Changing a minibinder against a sterol-binding domain protein

The target is a sterol-binding domain protein from Thermotogae.

Target sequence: MTVREAVCKIKSLRAERLSEISGTYMFFIAGGEPSKFAVEILDGRLEVYEEDKPSDCSISTDLETFEGIVGGAVNPFAAFMSGKLKISGDLTFAMKLNKLLGGE

Starting binder sequence: SEKYEKIIEEVKKKFKDPLAAEAVEFVFEEAGGDDEKAYAYLGGFIKYLEENPDKFKNVSDEVIDALKFVYKILKKILNQ

The two are predicted to dock like this:
Amino acid sequence: MTVREAVCKIKSLRAERLSEISGTYMFFIAGGEPSKFAVEILDGRLEVYEEDKPSDCSISTDLETFEGIVGGAVNPFAAFMSGKLKISGDLTFAMKLNKLLGGE
Amino acid sequence: SEKYEKIIEEVKKKFKDPLAAEAVEFVFEEAGGDDEKAYAYLGGFIKYLEENPDKFKNVSDEVIDALKFVYKILKKILNQ
């Protein structure tokens, strides 16, 4: 799954998966297209922006790791512990990341 | 599992920060109920949080202490 495909999938997420989230994730994907995007969630609705936004949780990774996570081949927490997925900000948001990026 | 539910209840009793129990629950979910995975994940998570105190602004000492508390419980379980 490409970064563009993952952004489109995130745009289609339903409110019930996001009910406990209100705030913004910022993603930086080195080598990705887009190479950055923000996911803003409010009242179970989300917007995606392909630009920098102030965020509660910032995620930085490379393209290979991101594609592995969204394709279900890479465990997000394992990538985090190994340093391939760099996360900062609010830990509560970080722990809910799989609701945005969860595999199928 | 019933054993993990009991561990979470003990964390809630000992630690006031609600993020403490949430962090432990997260690890159990990521480990899928596997004790060895949960033990390894806890060890890595504790190490990361202690080595990167500036990365998460809402992580109190209670959160780290709760993870360590559960880490010791799983160590005993795995040594039996």

Every structure and binding outcome described here comes from computational prediction, not from measurement.

Problem: With the starting binder as the baseline, what comes of changing its glutamate 51 to lysine and asparagine 58 to aspartate?

Solution: The mutant is a far poorer predicted binder. In the baseline, Glu51 in helix 3 has no steady target contact, whereas the loop residue Asn58 hydrogen bonds to the target's Asp90 and the backbone of its Leu91. The mutant cannot be placed reliably on the target, and neither change can be blamed alone.

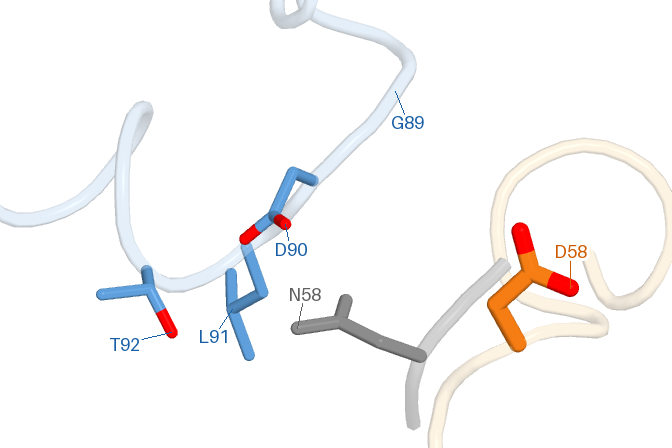
Asparagine 58 (gray) to aspartate (orange), overlaid on the baseline pose, with target Gly89, Asp90, Leu91 and Thr92 (blue). Throughout, dashed lines are the polar contacts of just the one model drawn; the discussion ignores those that don't recur across predictions.

Problem: What if the binder's only change is asparagine 58 to aspartate?

Solution: This is predicted to impair binding. Asp58 keeps the hydrogen bond to the backbone of target Leu91, but brings a negative charge beside target Asp90. Repulsion in place of the amide's hydrogen bond probably explains the loss.

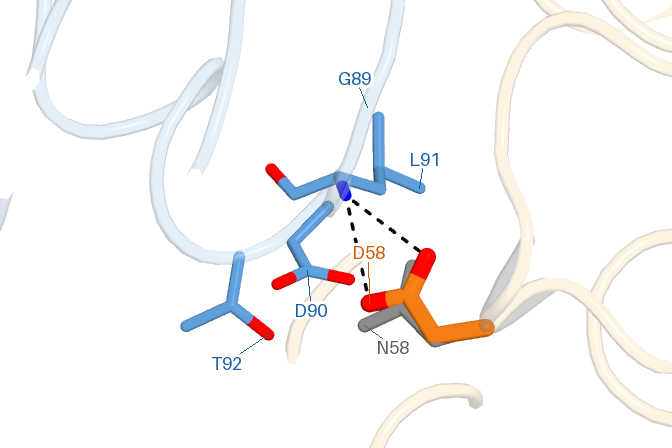
Asparagine 58 to aspartate, beside target Asp90 and Leu91.

Problem: How does the binder fare with glutamate 22 to aspartate, glutamate 30 to glutamine and asparagine 58 to aspartate?

Solution: Predicted binding is greatly impaired. In the baseline's helix 2, Glu22 grazes target Thr92 and Met95, and Glu30 rests against target Phe77. No dependable complex emerges for the mutant. It does worse than Asp58 alone, suggesting that the helix changes add a cost in this combination.

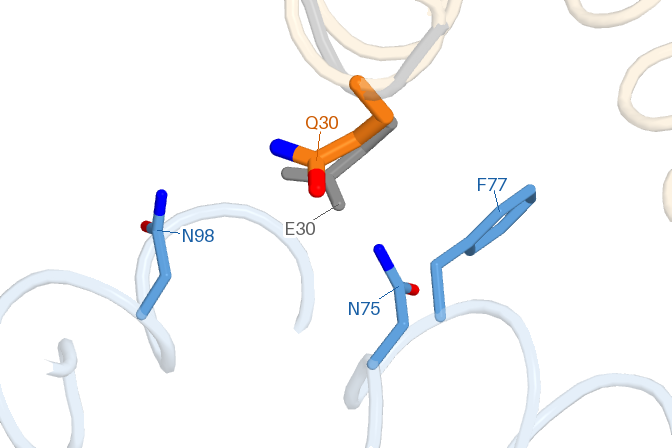
Glutamate 30 to glutamine, overlaid on the baseline pose near target Asn75 and Phe77.

Problem: What follows from changing the binder's phenylalanine 26 to glycine?

Solution: The result is a much poorer predicted binder. Phe26 extends from helix 2 to lie against target Phe77 and Met95, while Gly26 only brushes Met95. Removing the ring probably leaves this hydrophobic patch uncovered, and glycine may also loosen the helix.

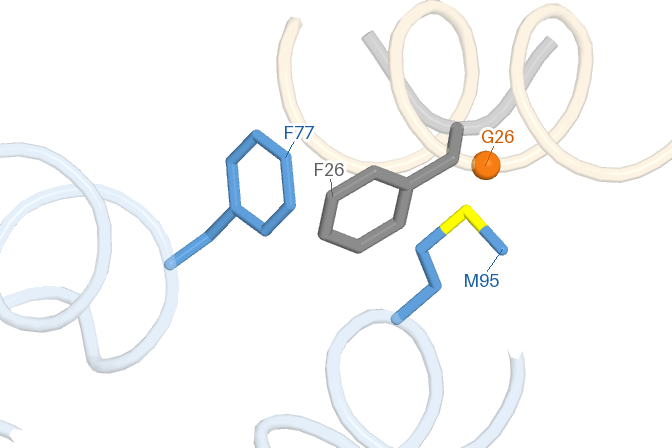
Phenylalanine 26 to glycine, with target Phe77 and Met95.

Problem: What about glutamate 30 to glutamine, tyrosine 41 to aspartate and asparagine 58 to aspartate in the binder?

Solution: Together they are predicted to impair binding severely. Baseline Tyr41, in helix 3, meets target Phe77 and Met81, and Glu30 shares that phenylalanine. The mutant's position is too uncertain to assign contacts. Asp58 is already unfavorable alone, and the effects of the other changes cannot be separated.

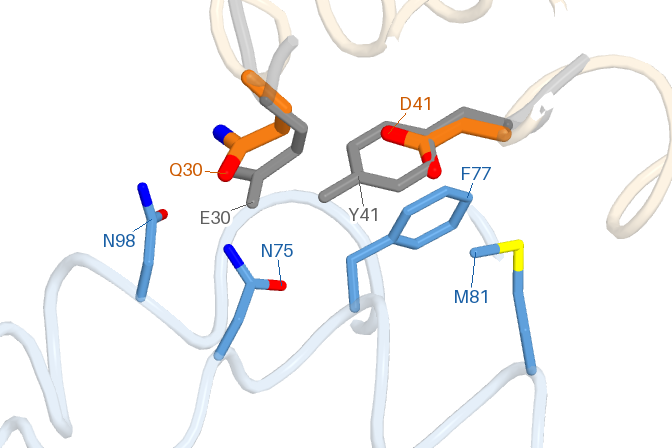
Glutamate 30 to glutamine and tyrosine 41 to aspartate, overlaid on the baseline pose near target Asn75, Phe77 and Met81.

Problem: What happens on changing the binder's alanine 23 to valine and lysine 55 to valine?

Solution: The pair is predicted to improve binding, and this mutant becomes the baseline. Ala23 in helix 2 scarcely reaches target Met95, but the larger Val23 nestles against both Leu91 and Met95. In the binder's loop, Val55 preserves lysine's contact with target Ser88 and its backbone hydrogen bond to Gly89. Fuller hydrophobic packing at position 23 is a plausible cause, though neither change is tested alone.

Elsewhere, binder Glu30 and Asn58 gain hydrogen bonds to target Asn75 and Thr92, respectively. Binder Phe45 replaces Tyr41 against target Met81, and binder Leu19 loses its packing against target Leu91.

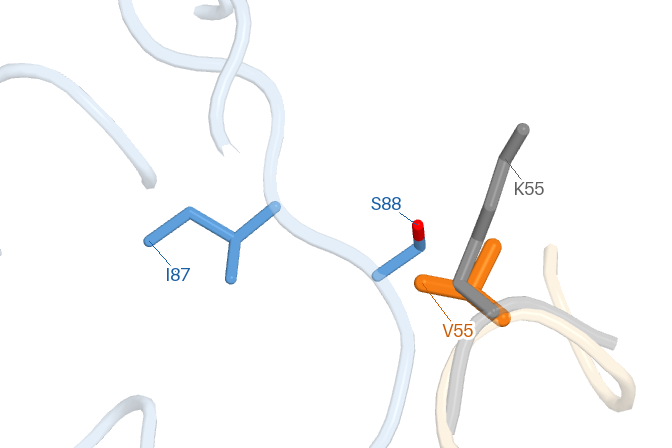
Lysine 55 to valine, with target Ile87 and Ser88.

Problem: How does this baseline respond to changing leucine 49 to histidine?

Solution: It becomes a far poorer predicted binder. Neither residue at this helix 3 position steadily touches the target, yet binder Phe45 loses contact with target Phe80. The effect seems indirect: polar histidine may disturb the packing that positions the helix.

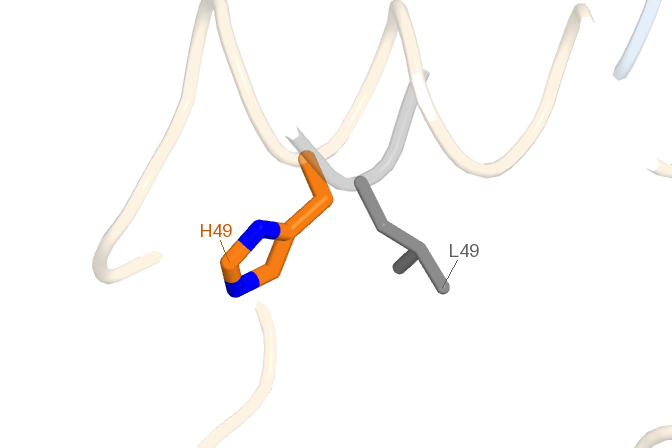
Leucine 49 to histidine, with no target residue near enough to draw.

Problem: What does glutamate 30 to glutamine do to the binder by itself?

Solution: Predicted binding is about the same, so the baseline stands. Gln30 still leans on target Phe77 but lacks glutamate's hydrogen bond to target Asn75. Neither that bond nor the negative charge appears essential.

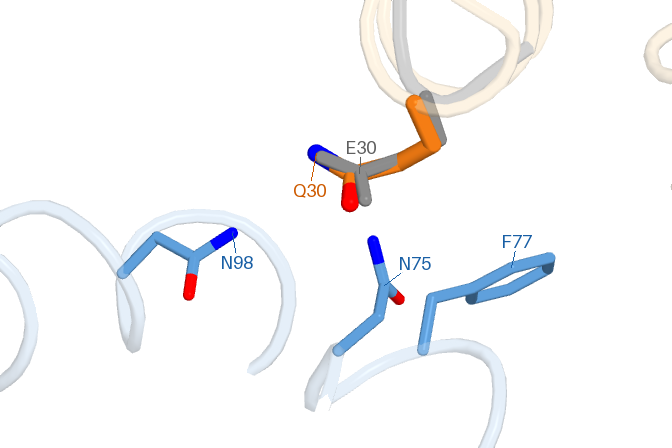
Glutamate 30 to glutamine, with target Asn75, Phe77 and Asn98.

Problem: What is the effect of changing the binder's asparagine 58 to leucine?

Solution: The change is predicted to impair binding. Asn58 hydrogen bonds to target Asp90, Thr92 and the Leu91 backbone, while Leu58 makes no lasting contact. Leucine is similar in size but has no polar side-chain atoms, so the amide's chemistry is probably what matters.

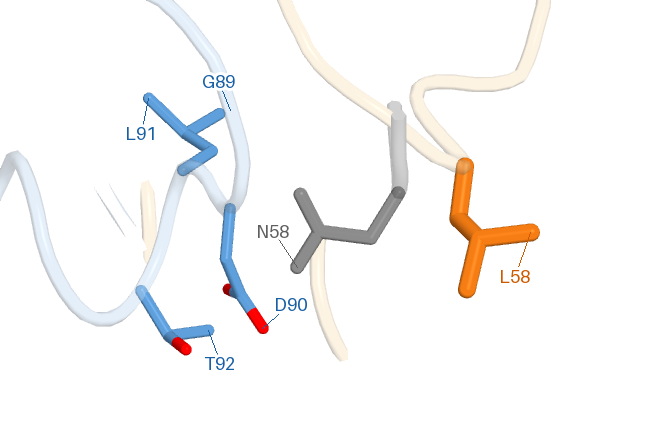
Asparagine 58 to leucine, with target Asp90, Leu91 and Thr92.

Problem: What if the binder combines glutamate 30 to glutamine with phenylalanine 45 to leucine?

Solution: Predicted binding is essentially unchanged, and the mutant is not kept. Here Gln30 retains both the bond to target Asn75 and the contact with Phe77. In helix 3, Phe45 lies against target Phe80, Met81 and Leu91, whereas the smaller Leu45 only skims Phe80 and Met81. Despite its contacts, this ring seems dispensable.

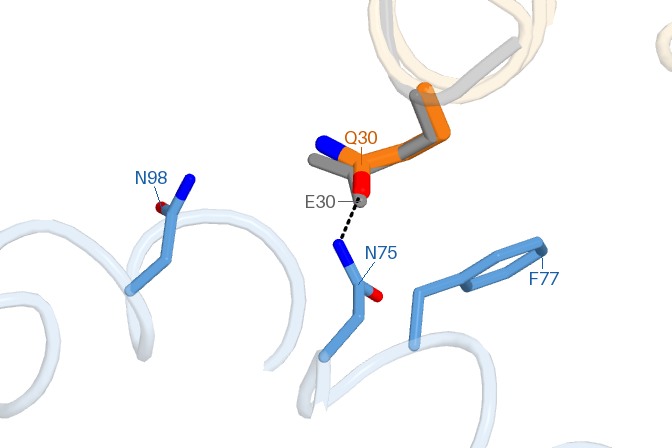
Glutamate 30 to glutamine, near target Asn75 and Phe77.

Problem: How does changing the binder's phenylalanine 26 to isoleucine turn out?

Solution: It gives a much poorer predicted binder. Phe26 covers target Phe77 and Met95, but with Ile26 no reliable arrangement is found. Taken with the glycine mutant, this suggests that the site needs the reach and flat face of a ring, and that hydrophobicity alone is insufficient.

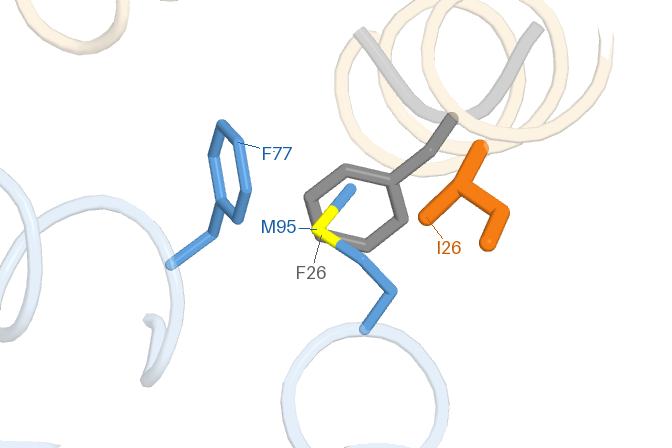
Phenylalanine 26 to isoleucine, with target Phe77 and Met95.

Problem: What results from valine 23 to glutamate, glycine 44 to tyrosine and valine 59 to tyrosine in the binder?

Solution: These changes are predicted to impair binding greatly, leaving no trustworthy complex. In the baseline, Val23 and the loop's Val59 both meet target Leu91, and Gly44 in helix 3 just reaches target Met81. A charge against a hydrophobic patch, or crowding by either tyrosine, could be responsible.

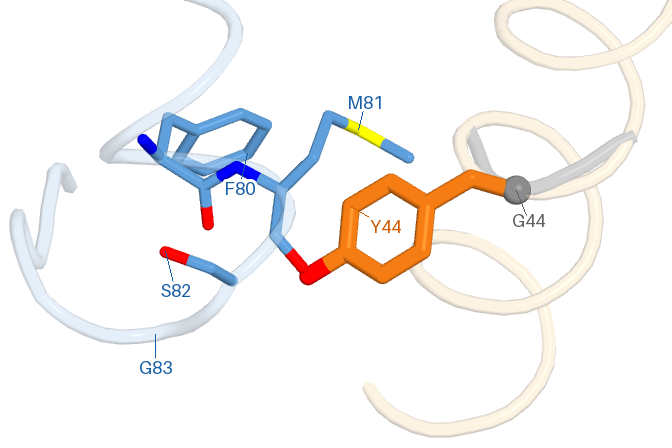
Glycine 44 to tyrosine, overlaid on the baseline pose near target Phe80 and Met81.

Problem: How does the binder respond to phenylalanine 26 to tyrosine, valine 55 to asparagine and asparagine 58 to histidine?

Solution: The mutant is a poorer predicted binder. Tyr26 keeps the ring contacts with target Phe77 and Met95, and Asn55 keeps valine's contacts while adding a hydrogen bond to the backbone of target Ile87. However, His58 loses all of asparagine's steady contacts, and binder Glu30 loses its bond to target Asn75. Position 58 is a likely contributor, given the leucine mutant, but is not isolated here.

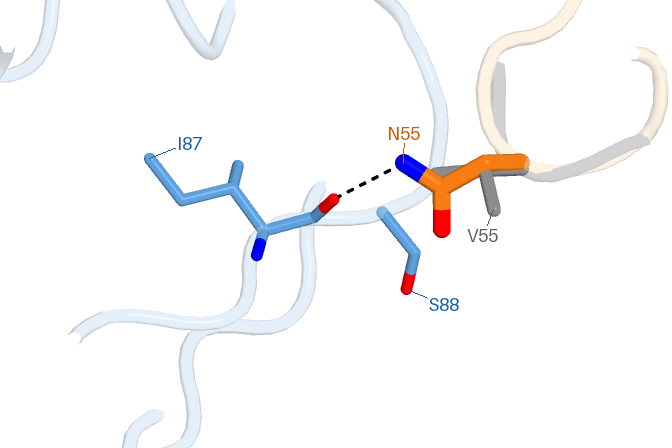
Valine 55 to asparagine, with target Ile87 and Ser88.

Problem: What if the binder takes glutamate 30 to glutamine, phenylalanine 45 to leucine and tyrosine 48 to phenylalanine?

Solution: This is a better predicted binder, and all three changes enter the baseline. Gln30 keeps its contacts with target Asn75 and Phe77, and Leu45 again only skims target Phe80 and Met81. Those two changes were neutral together, which points to Phe48 in helix 3, at least in their company. Both Tyr48 and Phe48 sit against target Phe80, so the contacts do not explain the gain. Shedding the hydroxyl may suit the nonpolar surroundings.

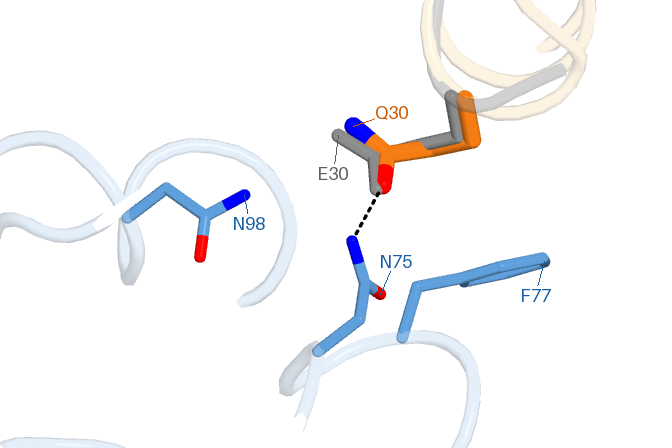
Glutamate 30 to glutamine, alongside target Asn75, Phe77 and Asn98.

Problem: What does changing tyrosine 41 to aspartate do to this baseline?

Solution: It is predicted to improve binding and is carried forward. Asp41 lies against target Phe77 just as Tyr41 does, so the contacts offer no clear reason. The same change appeared in a far poorer mutant containing Asp58, which shows how little a combination can reveal about each member.

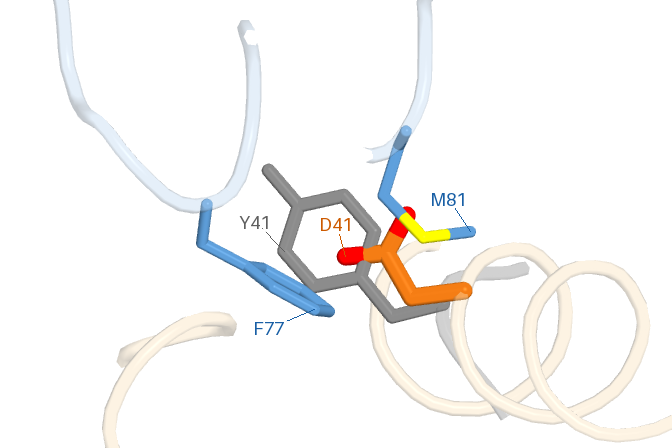
Tyrosine 41 to aspartate, with target Phe77 and Met81.

Problem: What comes of changing the binder's phenylalanine 26 to tyrosine and phenylalanine 56 to valine?

Solution: Predicted binding is severely impaired, and the mutant's placement is uncertain. Baseline Phe56 reaches from the loop to target Phe80, Ile87, Ser88 and Leu91, a span that valine is probably too small to fill. Tyr26 kept its contacts earlier, making Val56 the stronger suspect, although neither is tested alone.

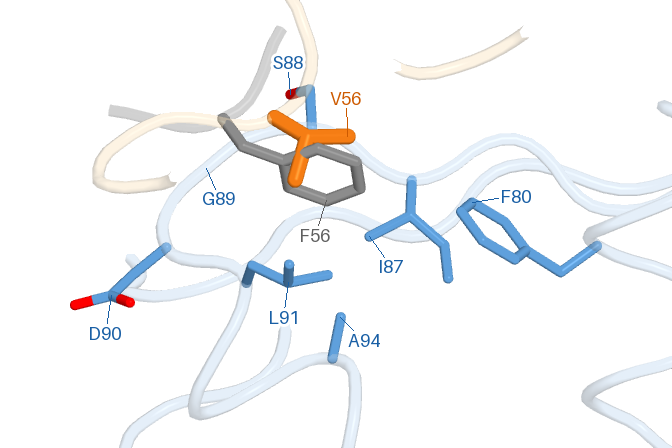
Phenylalanine 56 to valine, with target Phe80, Ile87, Ser88 and Leu91.

Problem: What about glutamate 22 to aspartate and leucine 74 to methionine in the binder?

Solution: Predicted binding stays about level, and the baseline is retained. Glu22 grazes target Thr92 and Met95, and the shorter Asp22 grazes only Met95. Position 74, in helix 4, has no steady target contact with either side chain. These conservative changes probably lie too far from the main contacts to matter.

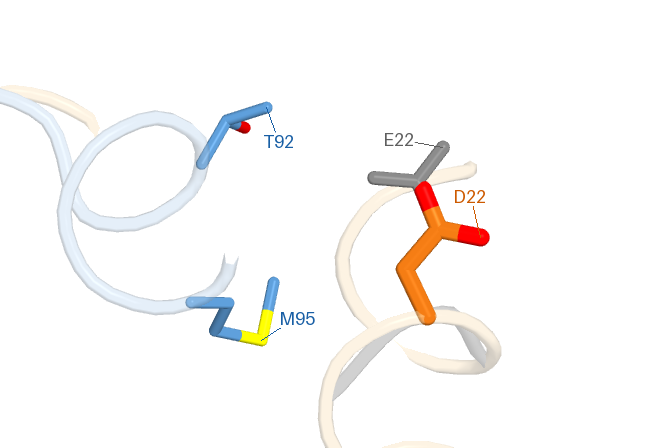
Glutamate 22 to aspartate, with target Thr92 and Met95.

Problem: What happens on changing the binder's leucine 19 to lysine?

Solution: A far poorer predicted binder results. Leu19 in helix 2 only brushes target Thr92 and Met95, and Lys19 still brushes Thr92. Yet binder Asn58 loses its packing against target Asp90 and its hydrogen bonds to Thr92 and the Leu91 backbone. Leucine may support the binder's loop in a way that charged, flexible lysine cannot.

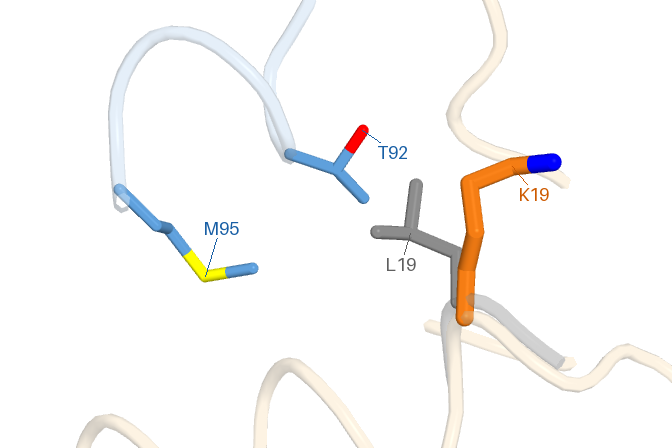
Leucine 19 to lysine, with target Thr92 and Met95.

Problem: How does the binder fare with leucine 19 to tyrosine, glutamate 22 to phenylalanine and asparagine 58 to tyrosine?

Solution: The combination is predicted to impair binding greatly, and yields no dependable complex. All three original residues lie near target Thr92. Bulky rings may crowd this edge, and Tyr58 lacks the amide that bonds to the target there, but their separate effects are unknown.

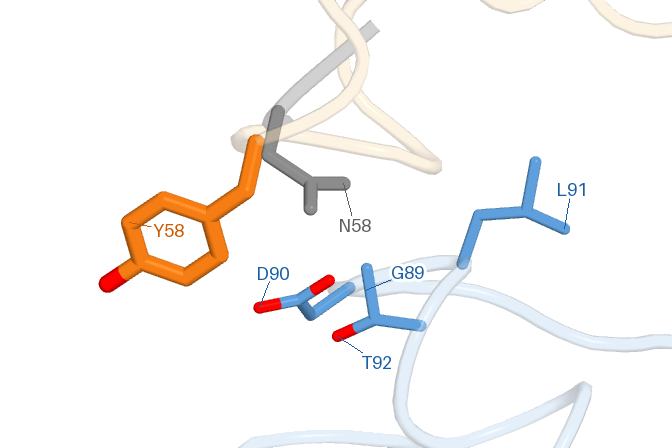
Asparagine 58 to tyrosine, overlaid on the baseline pose near target Asp90, Leu91 and Thr92.

The best design overall carries alanine 23 to valine, glutamate 30 to glutamine, tyrosine 41 to aspartate, phenylalanine 45 to leucine, tyrosine 48 to phenylalanine and lysine 55 to valine. It is a far better predicted binder than the start, with a confidently modelled interface.

Final binder sequence: SEKYEKIIEEVKKKFKDPLAAEVVEFVFEQAGGDDEKAYADLGGLIKFLEENPDVFKNVSDEVIDALKFVYKILKKILNQ

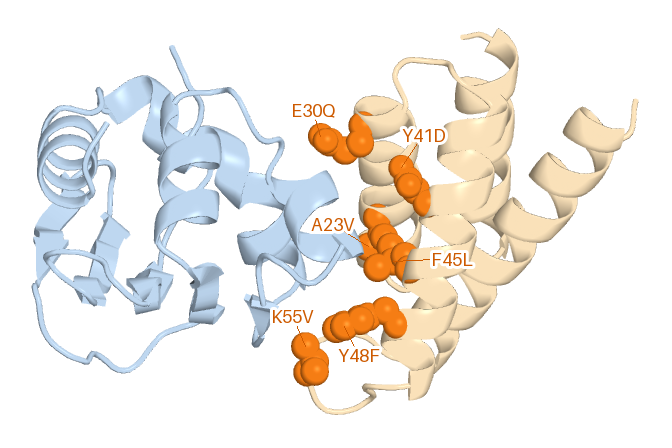
The final complex, with the target pale blue, the binder pale orange and side chains that differ from the start as orange spheres.

The predictions favor a binder that covers the target's hydrophobic surface with well-fitted side chains. That means phenylalanine at binder position 26 against target Phe77 and Met95, at 48 against Phe80, and at 56 among Phe80, Ile87 and Leu91, with compact valines at 23 and 59 near target Met95 and Leu91. They also favor a polar anchor in the binder's loop: the backbone at positions 55 and 57 bonds to target Gly89, and asparagine at 58 bonds to target Asp90, Leu91 and Thr92. Binder position 30 accepts glutamate or glutamine, 45 accepts phenylalanine or leucine, and 41 favors aspartate over tyrosine in the final setting.

In the binder, the predictions argue against removing the ring at 26 and probably at 56, replacing Asn58 with an acidic, nonpolar or bulky residue, and putting charged or polar side chains in place of Leu19 or Leu49, which seem to support the interface while making little or no contact themselves.